# Mutations at the interface of a nanobody and a bacterial HPr domain-containing protein

The starting design is a nanobody (VHH) that sits side-on against a bacterial HPr domain-containing protein, using its framework as well as its CDR loops.

Target sequence: MGAVSKDVTIVNKRGLHARASAKFVGTVAEMDGCRVTVTKDGTCAGGGSILGLMMLGAAKGDTVTLSCEGEAQEARLAELVELVETGFGEE

Starting nanobody: QLQLVESGGGLVQAGGSMRLSCAASGSISGYIYGWHRQAPGKQRELVAAILDDIAGYDDSVKGRFTISRDNTKNTVYLQMNSLKVEDTAVYYCARGAIVDDARYYYWGQGTQVTVSS

In silico complex, binder last:
């Protein structure tokens, strides 16, 4: 079985800026054994890289693809989807 | 309009080193710059990014590649050491969003890096 993935839309006002990226990376840091990537418009960045995530330029209304491959990949994907869909706790 | 020009690519033997340069037509201070690469048939992937003096790296290159900048020359660099055949790709420089605004991307035309065994 390969990686699992899901498209999610950015909902917070500032998108995948420094604070949002830090929250995402902090969540991924607890996901040992699972490779997490985020893709936007054909460019992929590792889920553990704050600057890499910021470089995607994902703004409110943009769609990104979250991908998880490894231990507990379905549950971990669902957790990351929820983080994005709730706007990283931001407006 | 900002222009980004990559240079420094070419053919190198595995285990070798190469330095890429990204010359910007304007000030680079305050913007995120990234080096990306795309091998045939693969997605373009971020390799390294820099904001001021803070750098981040993809795990596949950590410890082998170093991103840096020189604000007086408006140039961003990628020093690539211990090169592997897997590093073969077109390398692109890009200017990303400012810290609080995830908009406006400028891409260079790319420079080919070929690592032979």

All structures here are generated by a model, and their effects on binding are computed rather than measured. Residues are numbered sequentially along each chain, not by an antibody scheme.

In the nanobody's framework, Arg44 and Leu46 pair backbone to backbone with the target around Gly42 and Cys44, at the edge of a strand. Next to this lies a largely hydrophobic target helix, where binder Ala49 meets Leu51, binder Leu46 covers Gly52 and Met55, and binder Ile32 rests against Met54 and Met55. From CDR3, Ala102 and Tyr105 reach the end of that helix, and Asp100 forms a salt bridge with target Arg14. Each candidate is made from the working design, the best so far, and compared with it.

(1) Gly96Trp puts the largest side chain at a CDR3 position where glycine only grazes target Met55. The mutation is predicted to destabilize the complex, and Gly96 stays. The model cannot place this candidate reliably, so there are no new contacts to read. A rigid indole may be too large for the space beside the methionine.

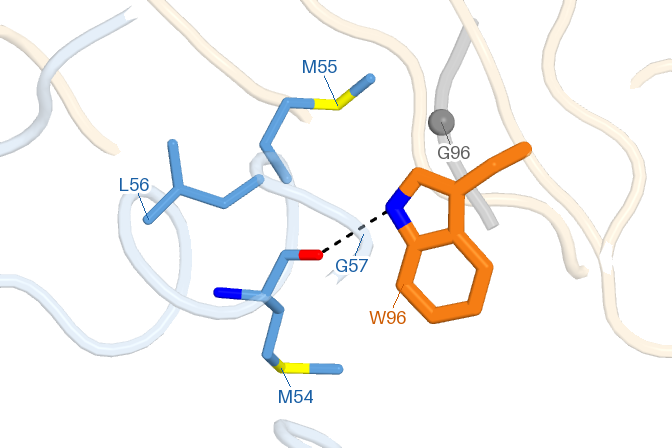
Gly96Trp beside target Met54, Met55, Leu56 and Gly57, with the old residue in gray, the new one in orange and the target's residues in blue. In every panel, a dashed line is a polar contact in that particular model; the discussion ignores those that don't recur across predictions.

(2) Gly96Glu brings an acid to the same spot at the edge of target Met55. This is computed to be strongly unfavorable and is dropped. Again no dependable binding mode emerges. A plausible cause is that the carboxylate would lose its water against a nonpolar surface with no positive partner to compensate.

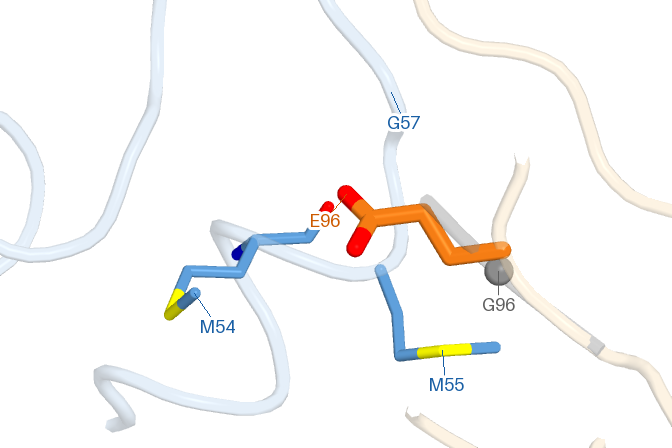
Gly96Glu laid onto the earlier design's pose, near target Met54, Met55 and Gly57.

(3) Tyr105Leu replaces a CDR3 tyrosine that lies against target Met55, Leu56 and Gly57 and hydrogen bonds to their backbone. Predicted binding is about the same, and the working design keeps tyrosine. Leucine holds only the contact with Met55. The lost hydrogen bonds may be worth little on balance, since water can also satisfy an exposed helix end.

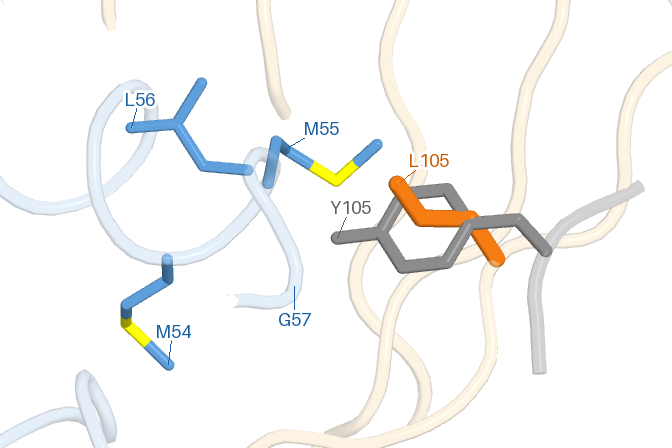
Tyr105Leu with target Met54, Met55, Leu56 and Gly57.

(4) Tyr105Thr exchanges that same ring, with its contacts from target Met55 to Gly57, for a short polar side chain. The model finds the change essentially neutral, and it is not kept. Threonine only brushes Met55 and Leu56, and binder Ala102 comes away from target Gly57. For all its contacts, the tyrosine appears dispensable.

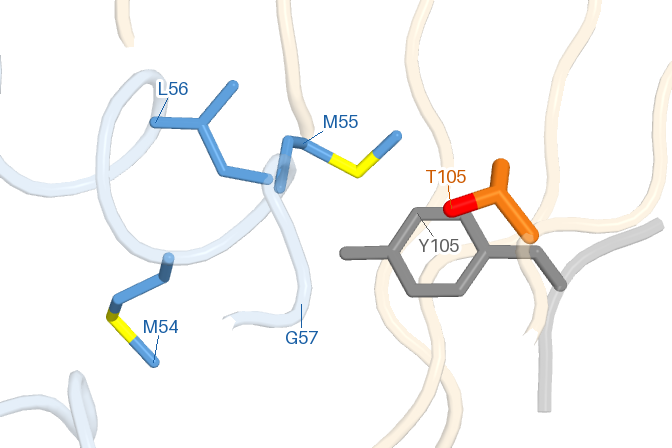
Tyr105Thr alongside target residues Met54 to Gly57.

(5) Ala49Ile enlarges a CDR2 residue whose methyl group rests on target Leu51. The candidate is a far poorer predicted binder, so alanine remains. No convincing arrangement of the complex is found. Although isoleucine suits a leucine chemically, its branched side chain probably needs more room than this site offers.

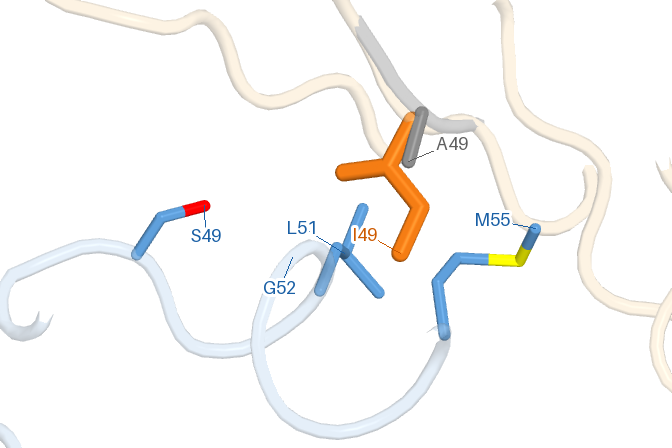
Ala49Ile superimposed on the earlier design's pose, with target Ser49, Leu51, Gly52 and Met55.

(6) Val99Ile adds a carbon to a CDR3 residue in glancing contact with target His17 and Met54. The prediction hardly moves, and valine is retained. Isoleucine merely skims His17, which suggests that the position is too peripheral for so small an extension to matter.

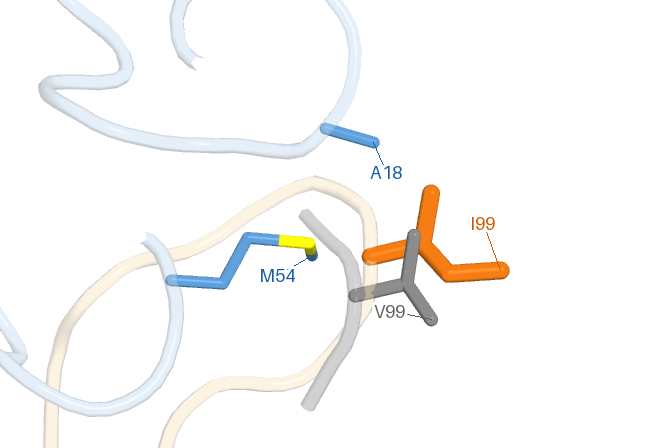
Val99Ile near target Ala18 and Met54.

(7) Ala49Met swaps the methyl against target Leu51 for a long, unbranched side chain. By the model, this candidate is less likely to bind, and it is set aside. Its placement on the target is uncertain. The penalty is smaller than with isoleucine, perhaps because methionine can bend partly out of a tight space.

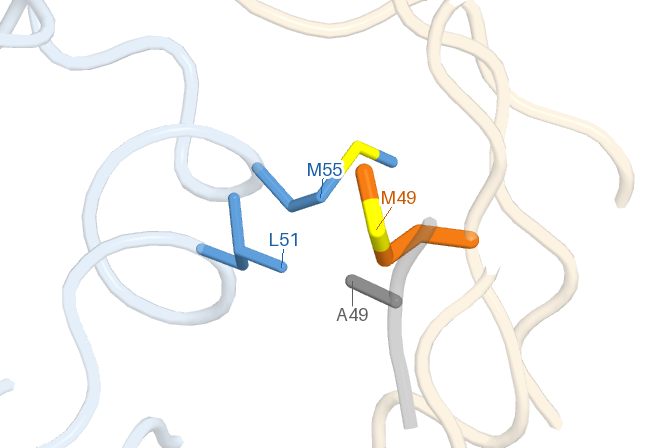
Ala49Met with target Leu51 and Met55.

(8) Gly56Glu adds an acidic side chain in CDR2, where glycine scarcely reaches target Leu51. It is predicted to stabilize the complex and enters the working design. The glutamate lies along target Ser49, Ile50 and Leu51, hydrogen bonding to the serine and to the backbone of Ile50 and Leu51, while binder Leu46 loses its contact with target Met55. This is the first turn of the target helix, where backbone NH groups lack helical partners and the helix dipole is positive. The gain most likely comes from the carboxylate capping that turn.

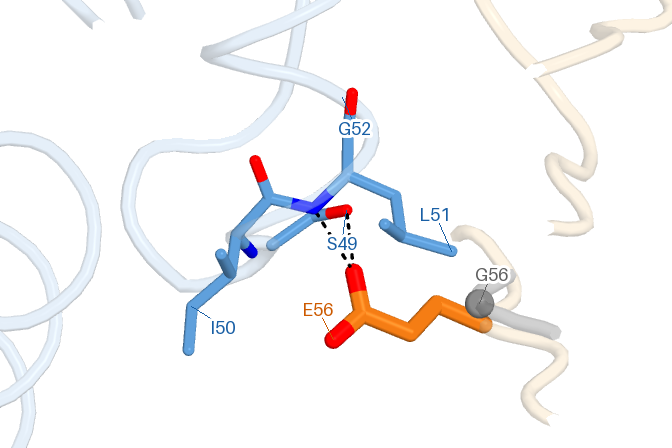
Gly56Glu with target Ser49, Ile50, Leu51 and Gly52.

(9) Tyr105Leu is now made with Glu56 present, where the tyrosine rests on target Met55 and Leu56 and bonds to the backbone from Met55 to Gly57. The computed effect is negligible, and tyrosine stays. Leucine contacts Met55 and Gly57 without hydrogen bonding, further evidence that those bonds contribute little.

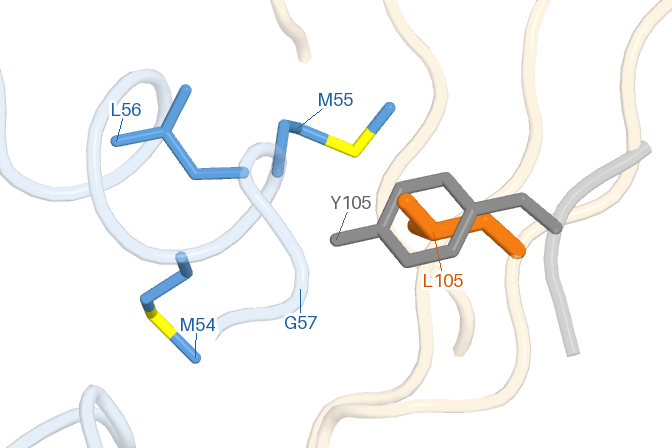
Tyr105Leu in the Glu56 design, beside target residues Met54 to Gly57.

(10) Gly96Leu places an aliphatic side chain where the CDR3 glycine has only a marginal contact with target Met55. The mutation is computed to be favorable and is carried forward. Leucine settles against Met55. Binder Arg103 also rearranges, giving up a salt bridge with target Asp62 to lie on Gly57 and hydrogen bond to the backbone of target Arg14 and Ala58. Leucine probably fills a gap without tryptophan's bulk or glutamate's negative charge, though the Arg103 shift may contribute, and those earlier candidates lacked Glu56.

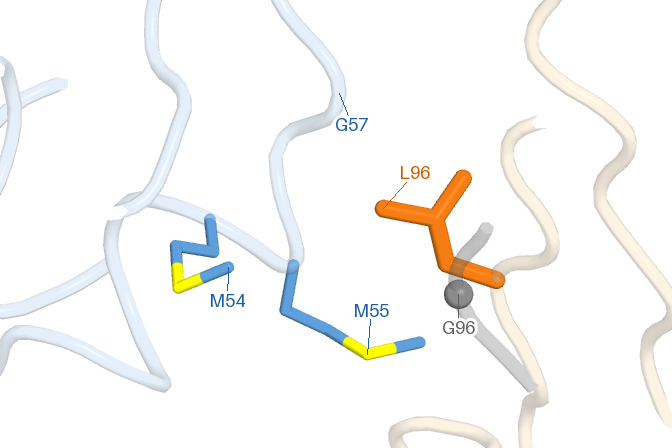
Gly96Leu with target Met54, Met55 and Gly57.

(11) Leu96Lys trades the leucine on target Met55 for a long, positively charged residue. The candidate is about as likely to bind, by the model, and Leu96 is kept. Lysine lies against target Met55 and Gly57, and binder Ile32 picks up target Leu51. Meanwhile binder His36 leaves Met55, and Arg103 loses its hydrogen bonds to the backbone of target Arg14 and Gly57. Lysine's methylene chain can presumably stand in for leucine while its charge reaches solvent, which would be harder for the shorter glutamate.

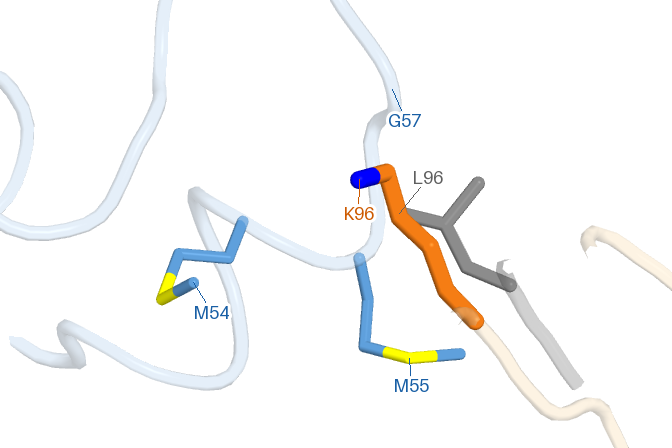
Leu96Lys next to target Met54, Met55 and Gly57.

(12) Ala49Trp puts an indole in place of the methyl that meets target Leu51. The complex is predicted to be greatly destabilized, and the mutation is discarded. The model settles on no trustworthy pose. Taken with isoleucine and methionine, this points to crowding against the target helix.

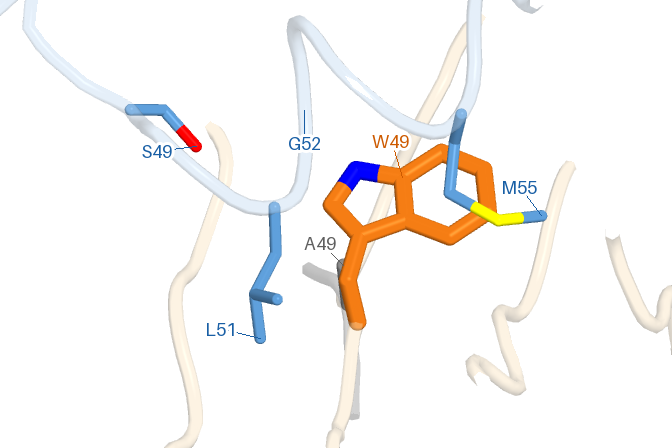
Ala49Trp with target Ser49, Leu51, Gly52 and Met55.

(13) Asp101Gly removes a CDR3 carboxylate at the fringe of target Lys13 and Arg14. There is no appreciable change in predicted binding, so aspartate remains. Glycine makes no persistent contact with the target. Opposite charges that are only loosely associated in solvent often contribute little, and that seems to apply here.

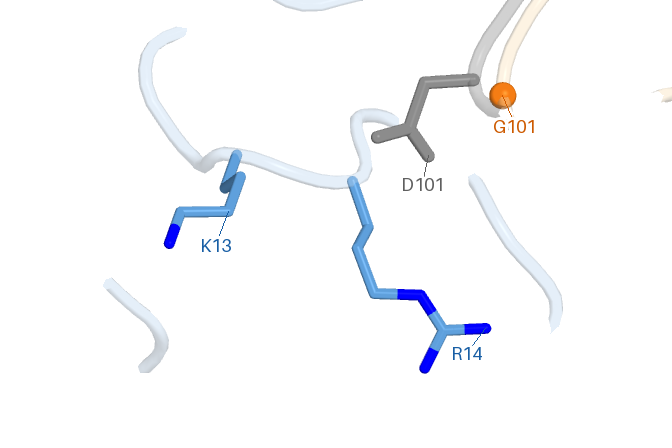
Asp101Gly near target Lys13 and Arg14.

(14) Ala94Glu lengthens and charges a residue at the base of CDR3 that just reaches target Met55. It is computed to be roughly neutral and is not adopted. Glutamate makes fuller contact with Met55, and binder Ile32 gains target Leu51. However, binder His36 loses Met55, and Arg103 no longer bonds to the backbone of target Gly57 and Ala58. These gains and losses may simply cancel.

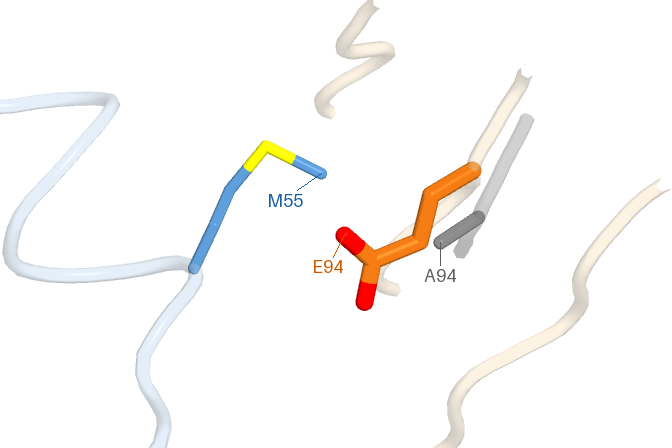
Ala94Glu beside target Met55.

(15) Ala49Ile again replaces the alanine on target Leu51, this time with Glu56 and Leu96 in place. The model makes this candidate much less likely to bind, and Ala49 stays. As before, it has no well-defined position on the target. Better contacts elsewhere apparently cannot make up for extra bulk here.

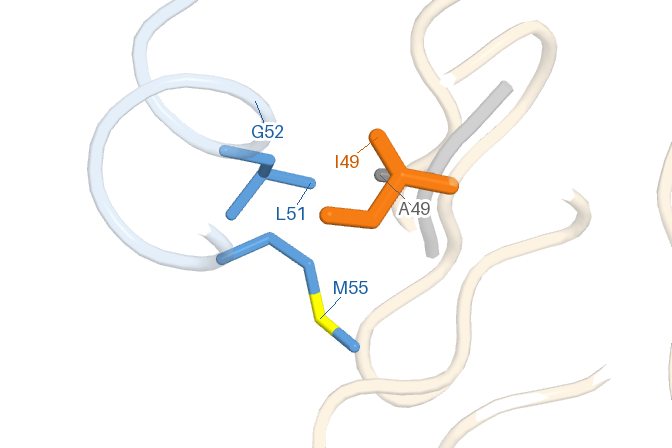
Ala49Ile in the design carrying Glu56 and Leu96, with target Leu51, Gly52 and Met55.

(16) Glu56Val substitutes a short hydrophobic residue for the glutamate that hydrogen bonds to target Ser49 and the backbone of Ile50 and Leu51. The change is computed to be highly unfavorable, so glutamate is retained. Valine still touches target Leu51, as binder Ile32 now does too, but the hydrogen bonds are gone. Nonpolar contact seems a poor substitute for capping the helix.

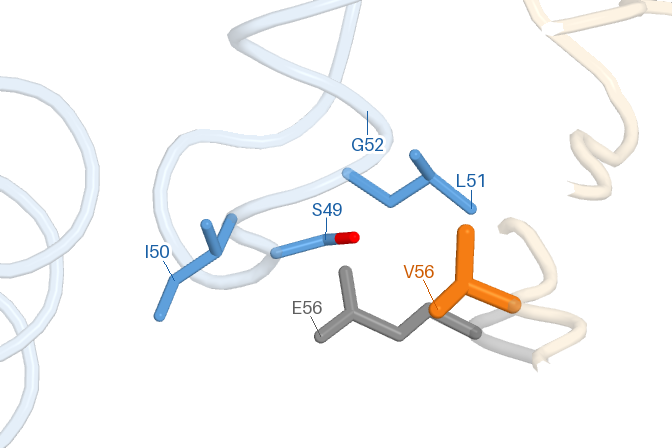
Glu56Val with target residues Ser49 to Gly52.

(17) Ile54Trp puts a broad aromatic ring at a CDR2 position that only lightly touches target Leu51. The candidate is a better predicted binder and becomes the working design. Tryptophan lies across both Ile50 and Leu51 of the target. It probably covers hydrophobic surface that isoleucine could not reach, from a position with room for the ring.

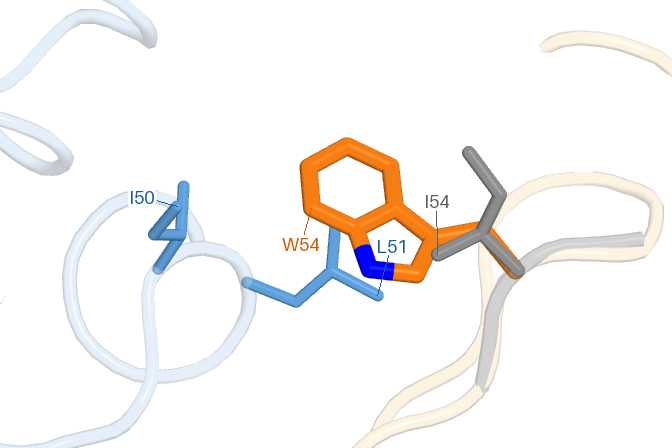
Ile54Trp with target Ile50 and Leu51.

(18) Glu56Tyr sets a phenol in place of the carboxylate bonded to target Ser49 and the first turn of the helix. This is predicted to destabilize the complex severely, and Glu56 stays. No reliable structure is available to interpret. Tyrosine can hydrogen bond, but it is neutral and bulky, and its hydroxyl is unlikely to reproduce the carboxylate's fit.

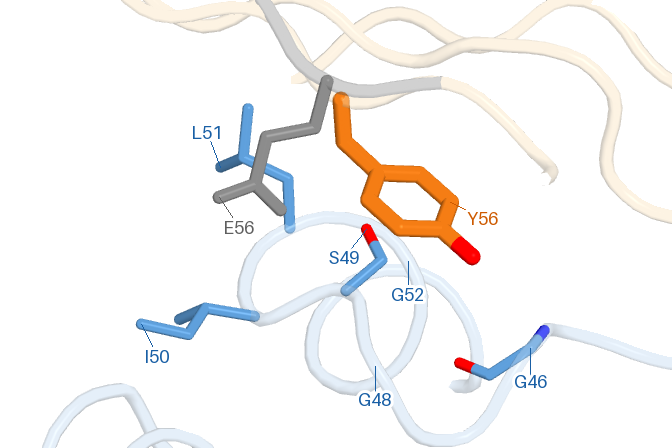
Glu56Tyr laid onto the earlier design's pose, with target Gly46 and Gly48 to Gly52.

The best design overall is candidate 17, which carries Gly56Glu, Gly96Leu and Ile54Trp. It is a far better predicted binder than the starting design, and its interface is modelled with confidence.

Final nanobody: QLQLVESGGGLVQAGGSMRLSCAASGSISGYIYGWHRQAPGKQRELVAAILDDWAEYDDSVKGRFTISRDNTKNTVYLQMNSLKVEDTAVYYCARLAIVDDARYYYWGQGTQVTVSS

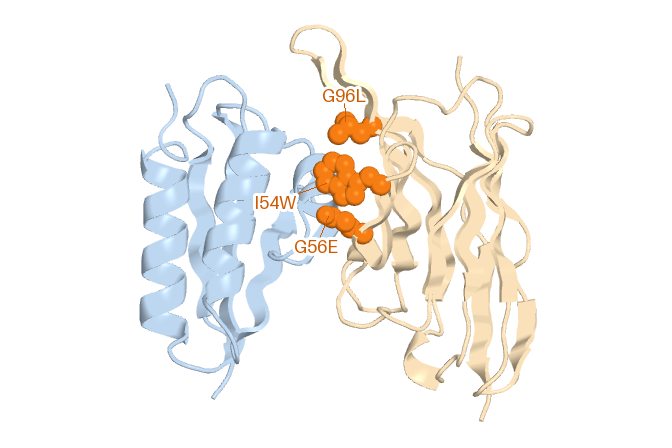
The whole final complex, with the target in pale blue, the binder in pale orange and binder Trp54, Glu56 and Leu96 as orange spheres.

The predictions favor a binder that caps the start of the target helix running from Ile50 to Leu56 and covers its hydrophobic face. Glutamate at binder position 56 supplies the cap, bonding to target Ser49 and the adjoining backbone. A large aromatic at binder position 54 covers target Ile50 and Leu51, the latter also contacted by the binder's Ala49 and its own Leu51. Position 96 is best served by leucine, or about equally by the aliphatic stem of lysine, against target Met55, which binder Ile32, His36 and Leu46 also surround in the final model.

The backbone pairing of binder Arg44 and Leu46 with the target strand is present in both the starting and final designs, although no mutation tests its worth. Binder positions 94, 99, 101 and 105 tolerate the substitutions tried, with no predicted gain. What the predictions argue against is enlarging binder Ala49, putting tryptophan or glutamate at position 96, and giving up the Glu56 carboxylate for a hydrophobic or aromatic side chain.